# Editing a minibinder against ribosomal protein bL21

The binder covers a patch of beta strands and an adjoining loop on bacterial large ribosomal subunit protein bL21. Isoleucine, leucine, valine and tyrosine side chains lie here alongside glutamines and arginines. The binder, an 88-residue miniprotein, meets this surface with three strands and a loop near its C-terminus.

Target sequence: MIAIVEIKGKQYRVEKGQTIRTLQVAGDAGGSVNADRVLATYEGDKISVGQPALDKASVTFEIVRHAKSPKIYVGTYQSKKRQYSKNGYRDKISYLRVTDIKG

Starting binder: GKTIVFFFEVSADLTEEEIKKIIKEVEEKIKKNGKGTYYIFIIYTEVKKKDKKVRKLQKKITKELKKVFKKYGIKNKSIFNVIQFPSD

Folding the sequences together gives this model.
């Protein structure tokens, strides 16, 4: 069974056992978290689509770990002032493994 | 009301020409089916790393789809840009 889920405003196609990378969710590694919404499920030719969400569907994840994304430098250059600034930041992310899909 | 759903599975290397084909397919379906509720799922397959390229594509195709919906007066629509990571 395939699900399209929403987590923190982003959408993912997932199936049981798959690990995905999302913006950090609350909870500790080893804990469980549900998707915010399930938008669609399908298995073979059998398709269910929410309007916009399937209220009776759920997708559960195990929090594998939390991490920071690779460092991203944001460069700013002001040619008239001959200034350059370089800022590094990293998004907080979670690795989530799909443990159950109830559609 | 009538609900029309699209599933497009696309590469993260989607070209301008492929985008135009998707837009044309949606437009042709609107011409045939008329007013209703439209859900568009665009699934970016096998996304390994990404993304400024993927986000740029997502913004572009969303903008073009919104123009088509506006052209035909379609008010009830949702466009979902969906990520599919590679299978483990």
């Amino acid at each position: 069974m395939i699900a399209i889920v929403e987590i923190k405003g982003k959408q993912y196609r997932v199936e049981k056992g798959q690990t995905i990378r999302t913006l950090q969710v609350a909870g500790d590694a080893g804990g469980s978290v549900n998707a915010d919404r399930v938008l669609a499920t399908y298995e073979g030719d059998k398709i269910s689509v929410g309007q916009p969400a399937l209220d009776k569907a759920s997708v559960t994840f195990e929090i594998v770990r939390h991490a920071k994304s690779p460092k991203i430098y944001v460069g700013t250059y002001q040619s008239k002032k001959r200034q350059y600034s370089k800022n590094g930041y990293r998004d907080k992310i979670s690795y989530l493994r799909v443990t159950d899909i109830k559609g | 009301g009538k609900t029309i759903v699209f599933f497009f599975e696309v590469s993260a290397d989607l070209t301008e020409e492929e985008i135009k084909k998707i837009i044309k397919e949606v437009e042709e379906k609107i011409k045939k089916n008329g007013k209703g509720t439209y859900y568009i799922f665009i699934i970016y397959t096998e996304v390994k790393k990404k993304d400024k390229k993927v986000r740029k594509l997502q913004k572009k195709i969303t903008k073009e789809l919104k123009k088509v919906f506006k052209k035909y007066g379609i008010k009830n629509k949702s466009i979902f840009n969906v990520i599919q990571f590679p299978s483990d």

All structures and verdicts on binding here come from computed predictions of the interface, with nothing measured. Each candidate is made from the running best and compared with it, beginning with the starting binder.

## 1. Phe7Tyr/Asn81Leu

Phe7Tyr/Asn81Leu comes out far behind in the prediction and is dropped. The binder's Phe7, on strand 1, lies against the target's Ile4, Ile47 and Val49, while its Asn81, on strand 3, only grazes the target's Gln11. The edited binder cannot be placed reliably. A hydroxyl among aliphatic side chains is a plausible cost, though either edit could be responsible.

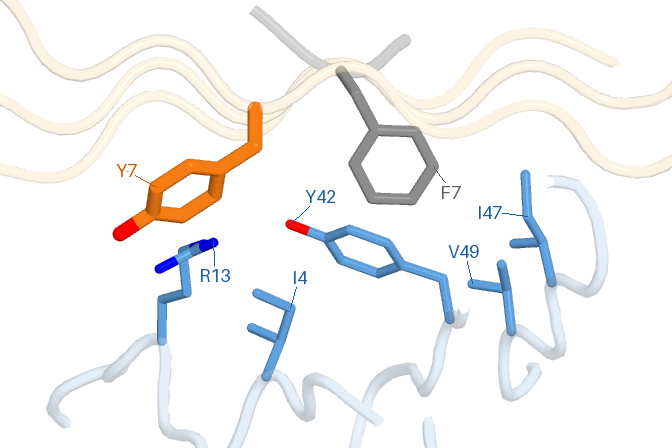
Phe7Tyr near the target's Ile4, Tyr42, Ile47 and Val49, with the old side chain gray, the new one orange and target residues blue. Here and below, any dashes link polar atoms that lie close in one sampled model; the discussion ignores those that don't recur across predictions.

## 2. Val5Asp/Ile43Asn

With Val5Asp/Ile43Asn, predicted binding is greatly reduced. In the running best, Val5 on binder strand 1 touches the target's Val49, and Ile43 on binder strand 2 rests against the target's Arg13. The candidate has no dependable docked position. Both edits trade a branched hydrophobic residue for a polar one that suits strands less well, so the fold may suffer along with the interface.

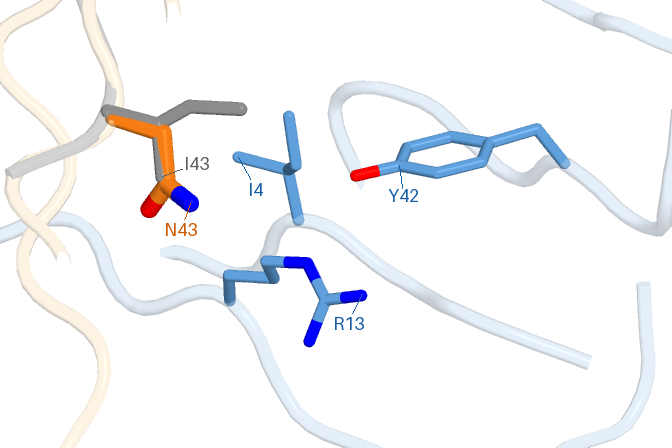
Ile43Asn laid onto the earlier design's pose, with the target's Ile4, Arg13 and Tyr42.

## 3. Val54Ile/Lys77Tyr

Val54Ile/Lys77Tyr ranks higher and becomes the running best. Neither binder position, 54 in helix 2 or 77 in strand 3, keeps a consistent contact with the target before or after, so contacts do not explain the gain. Tyrosine favors strands and isoleucine adds hydrophobic bulk, and either might steady the binder's own fold.

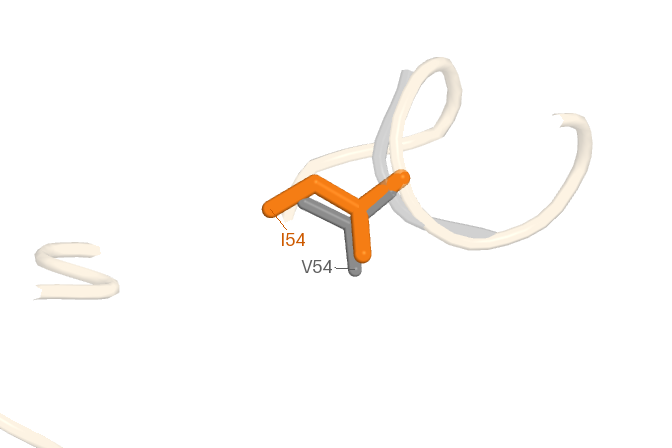
Val54Ile, with no target residue close enough to be drawn.

## 4. Phe7Tyr/Phe85Glu

Phe7Tyr/Phe85Glu is a far poorer predicted binder, with no trustworthy placement on the target. In the running best, Phe7 lies against the target's Ile4, Tyr42 and Ile47. The binder's Phe85, in the loop after strand 3, nestles among the target's Tyr12, Ile20 and Arg21, and its backbone hydrogen-bonds to the target's Gln18. Glutamate would put a charge where a nonpolar ring sat. Phe7Tyr was also part of the first setback, however, so the blame cannot be divided.

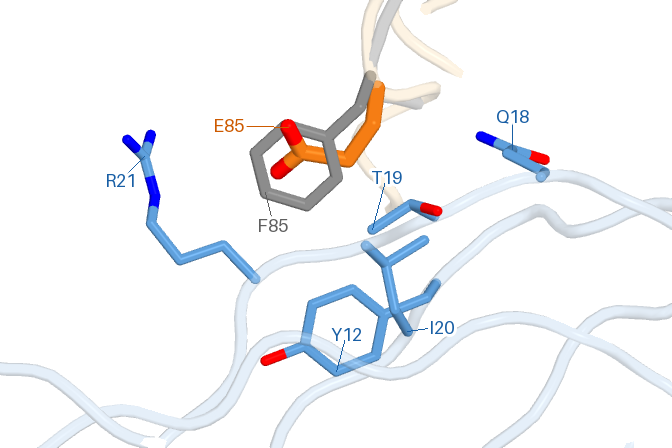
Phe85Glu with the target's Tyr12, Gln18, Ile20 and Arg21.

## 5. Ser78Arg/Phe85Tyr

Ser78Arg/Phe85Tyr is predicted to diminish binding sharply. On binder strand 3, Ser78 has no lasting target contact, and arginine just brushes the target's Pro52. The binder's Tyr85 keeps the phenylalanine's contacts and adds a hydrogen bond to the backbone of the target's Arg21. Nothing in these contacts accounts for the loss, and this pair alone cannot show which edit causes it.

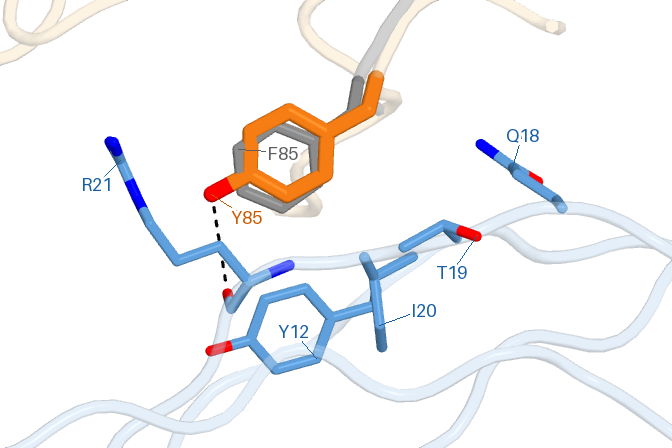
Phe85Tyr with the target's Tyr12, Gln18, Ile20 and Arg21.

## 6. Ile83Val/Phe85Tyr

Ile83Val/Phe85Tyr ranks much lower, and its position on the target is uncertain. The binder's Ile83 forms backbone-to-backbone hydrogen bonds with the target's Gln11 and Arg13, pairing strand 3 with a target strand, and also leans on the target's Tyr12. Valine could make the same backbone bonds but offers less side chain. Because Phe85Tyr is present again, the cost of that trimming is unknown.

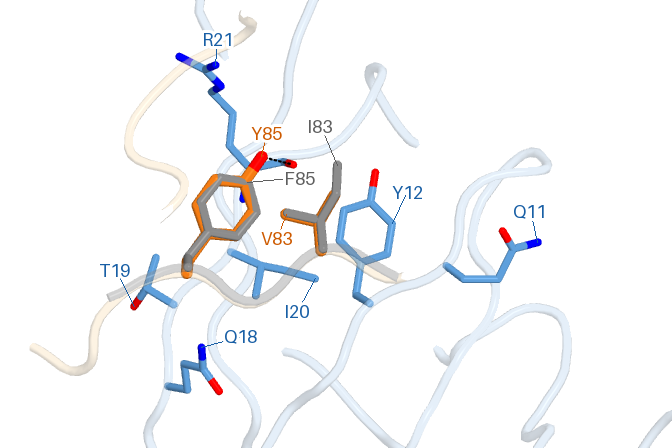
Ile83Val and Phe85Tyr with the target's Gln11, Tyr12, Gln18, Ile20 and Arg21.

## 7. Ser87Asn

Ser87Asn comes out behind in the prediction and is not kept. The binder's Ser87, in the terminal loop, skims the target's Glu15, and asparagine skims both that residue and the target's Gln18. The larger amide gains no firm interaction, and such faint contacts leave the decline unexplained.

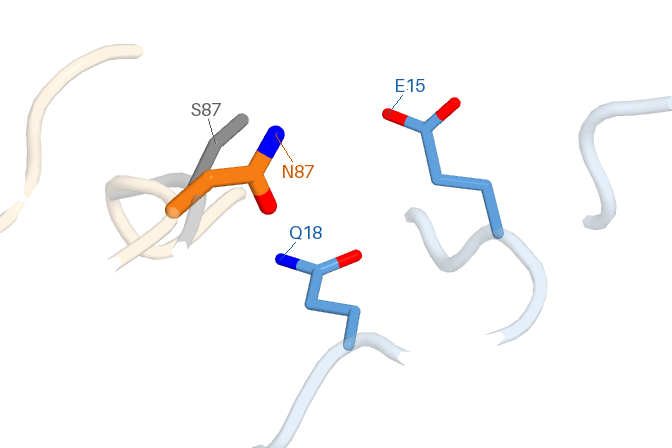
Ser87Asn with the target's Glu15 and Gln18.

## 8. Phe85Tyr

Phe85Tyr on its own greatly reduces predicted binding. The binder's ring still sits among the target's Tyr12, Ile20 and Arg21, and the backbone bond to the target's Gln18 remains. The tyrosine again hydrogen-bonds to the backbone of the target's Arg21, and the binder's Gln84 gains a hydrogen bond to the target's Arg13.

The contacts look richer, so they do not explain the result. Perhaps the site fits phenylalanine closely, and the hydroxyl costs more in crowding or lost hydration than its bond repays. This edit alone could account for the setbacks in candidates 5 and 6.

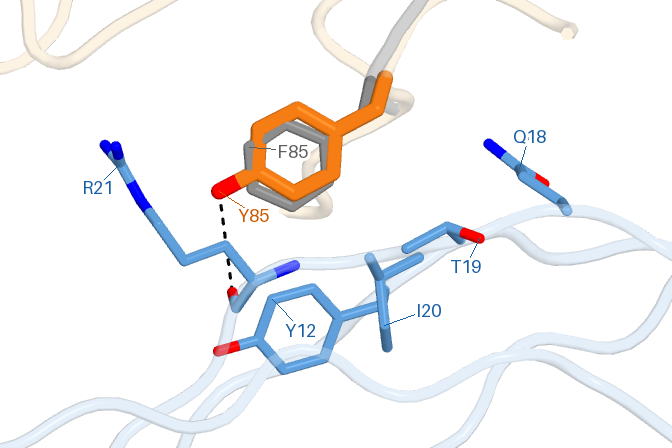
Phe85Tyr with the target's Tyr12, Gln18, Thr19, Ile20 and Arg21.

## 9. Pro86Leu

Pro86Leu makes a much poorer predicted binder. The binder's Pro86 touches the target's Gln18 only lightly, and leucine makes no regular contact at all. That seems too little to explain so large a drop. Proline restricts the backbone, and here it may hold the loop so that the neighboring Phe85 meets its site.

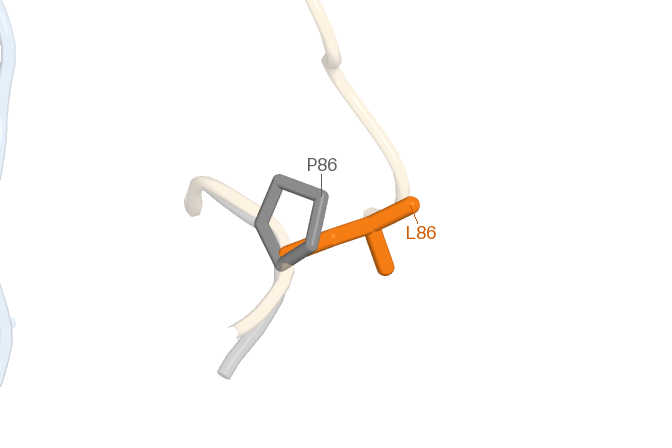
Pro86Leu, with no target residue near enough to be drawn.

## 10. Glu9Pro/Lys50Gln

Glu9Pro/Lys50Gln leaves predicted binding essentially unchanged, and the running best stands. Glu9 on binder strand 1 loses a glancing contact with the target's Arg13, and Lys50 in a binder loop loses one with the target's Arg21. Both positions appear peripheral, although opposing effects could be canceling.

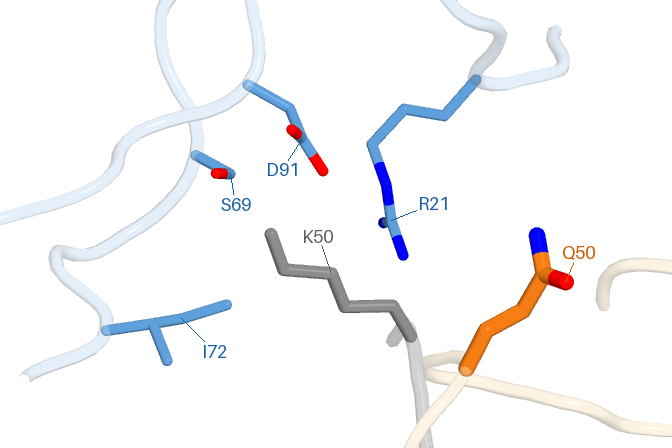
Lys50Gln with the target's Arg21, Ser69, Ile72 and Asp91.

## 11. Thr3Leu/Gln84Asn

Thr3Leu/Gln84Asn is predicted to boost binding and takes over as the running best. On binder strand 1, Thr3 scarcely reaches the target's Gln51, whereas leucine settles against both Gln51 and the target's Val49, extending the nonpolar contact. On binder strand 3, Asn84 keeps the glutamine's contact with the target's Arg13, and the shorter residue adds a hydrogen bond to the target's Gln18. The binder's Glu46 also gains a salt bridge with the target's Arg21. Any of these may help, and neither edit can be credited alone.

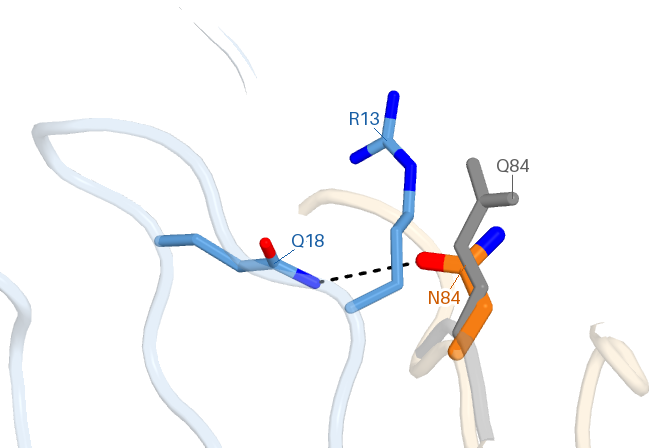
Gln84Asn with the target's Arg13 and Gln18.

## 12. Phe7Leu/Val82Leu

Phe7Leu/Val82Leu falls far behind in the prediction, which finds no reliable way to dock it. In the running best, Val82 on strand 3 fits among the target's Ile4, Gln11, Tyr12 and Arg13, and Phe7 reaches the target's Ile4, Tyr42 and Ile47. Both replacements are hydrophobic, which suggests that shape matters too. Leucine may crowd the site at 82, underfill the one at 7, or both.

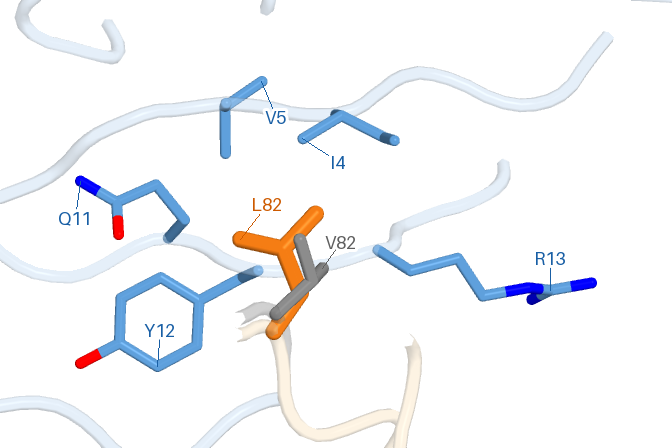
Val82Leu laid onto the earlier design's pose, with the target's Ile4, Gln11, Tyr12 and Arg13.

## 13. Ile43Met/Asn84Glu

Ile43Met/Asn84Glu ranks lower and is set aside. The binder's Met43 keeps the contact with the target's Arg13 and extends to the target's Ile4. The binder's Glu84 forms a salt bridge with Arg13 but gives up the hydrogen bond to the target's Gln18.

Elsewhere, the binder's Tyr39 gains a hydrogen bond to the backbone of the target's Gly50, while binder Leu3 loses target Gln51 and binder Phe7 loses target Ile47. The binder may have shifted, sacrificing more along strand 1 than the new interactions return.

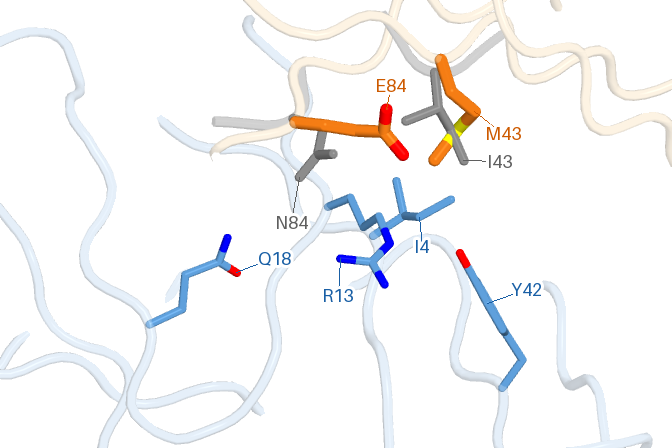
Ile43Met and Asn84Glu with the target's Ile4, Arg13, Gln18 and Tyr42.

## 14. Phe41Asn/Asp88Glu

For Phe41Asn/Asp88Glu, predicted binding is severely reduced and no convincing complex emerges. Phe41, on binder strand 2, covers the target's Ile4, Leu39 and Val49, a hydrophobic cluster that a small polar amide would shield poorly. The binder's terminal Asp88 has no persistent target contact, and its edit preserves the charge. Losing the ring is therefore the likelier cause, though it is not tested alone.

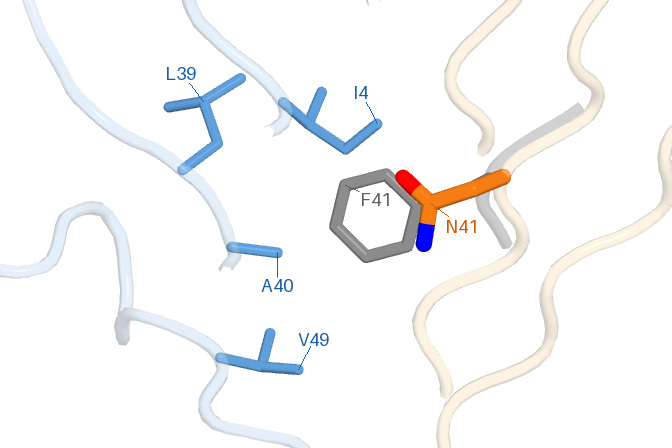
Phe41Asn with the target's Ile4, Leu39, Ala40 and Val49.

## 15. Phe7Trp/Val82Lys

Phe7Trp/Val82Lys ranks far lower, again without a credible docked arrangement. Tryptophan asks for more room where the binder's Phe7 meets the target's Ile4, Tyr42 and Ile47. Lysine at binder position 82 would bring a long, positive side chain into a compact site bordered by the target's Ile4 and positively charged Arg13. Either could disrupt the fit.

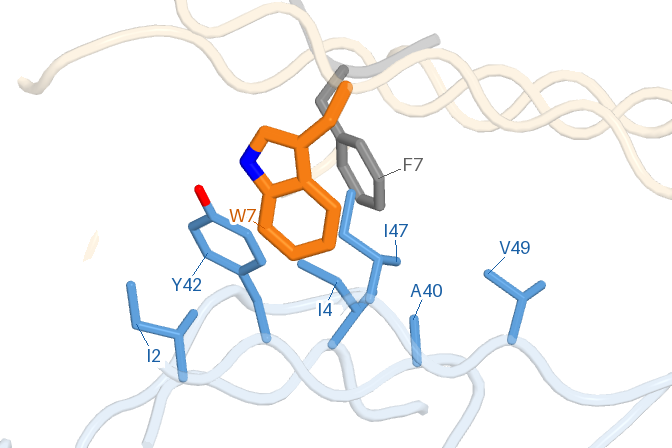
Phe7Trp with the target's Ile4, Tyr42, Ile47 and Val49.

## 16. Asp51Glu

Asp51Glu comes out ahead in the prediction and is carried forward. The binder's Asp51, in helix 2, has no sustained contact with the target, while the longer glutamate just reaches the target's Arg21. Bringing opposite charges closer may help, as may glutamate's greater preference for helices. The contact is too faint to settle the cause.

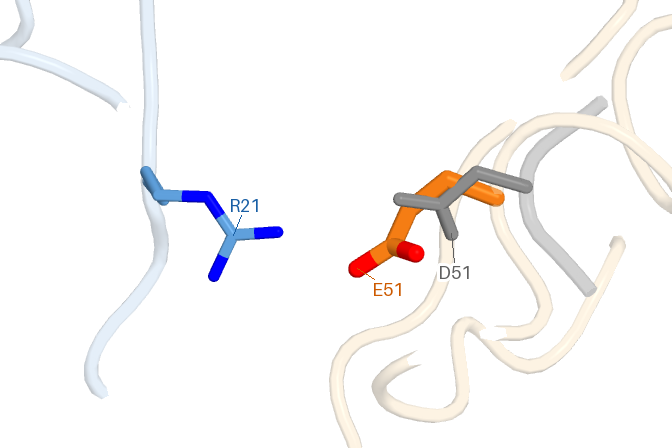
Asp51Glu with the target's Arg21.

## The final design

The best design overall is candidate 16, carrying Thr3Leu/Asp51Glu/Val54Ile/Lys77Tyr/Gln84Asn. It is a far better predicted binder than the start, and its interface is modelled with confidence.

Final binder: GKLIVFFFEVSADLTEEEIKKIIKEVEEKIKKNGKGTYYIFIIYTEVKKKEKKIRKLQKKITKELKKVFKKYGIKNYSIFNVINFPSD

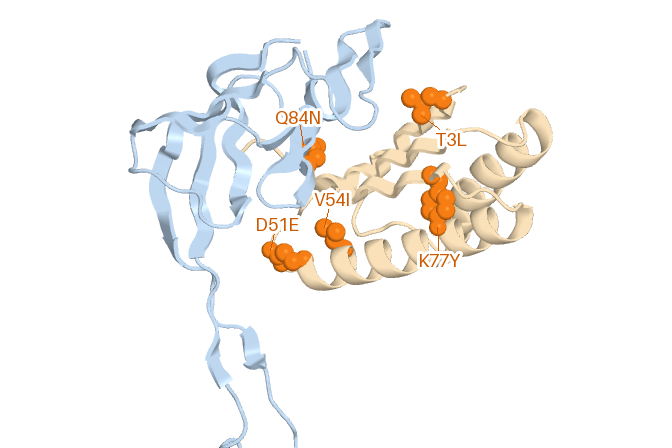
The final complex, with the target pale blue, the binder pale orange and side chains that differ from the start as orange spheres.

## What this target wants from a binder

The predictions favor a hydrophobic sheet face over the target's Ile4, Leu39, Tyr42, Ile47 and Val49, supplied by the binder's Val5, Phe7, Tyr39, Phe41 and Phe80. Beside it, binder Ile43 rests on target Arg13, compact Val82 fills the space by target Ile4 and Tyr12, and the backbone of Ile83 pairs with target Gln11 and Arg13. Every candidate that alters binder position 5, 7, 41, 82 or 83 ranks far lower, always with a second edit present. The cautious choice is to keep these shapes and avoid polar or charged replacements.

The clearest preferences are in the binder's terminal loop: phenylalanine over tyrosine at 85, against the target's Tyr12, Ile20 and Arg21, proline over leucine at 86, and serine over asparagine at 87.

Predicted gains come from the margins and beyond: binder Leu3 with Asn84, Ile54 with Tyr77, and Glu51 near the target's Arg21. The predictions favor refining such positions around an intact hydrophobic center, and they give no assurance that an added hydrogen bond or salt bridge improves binding.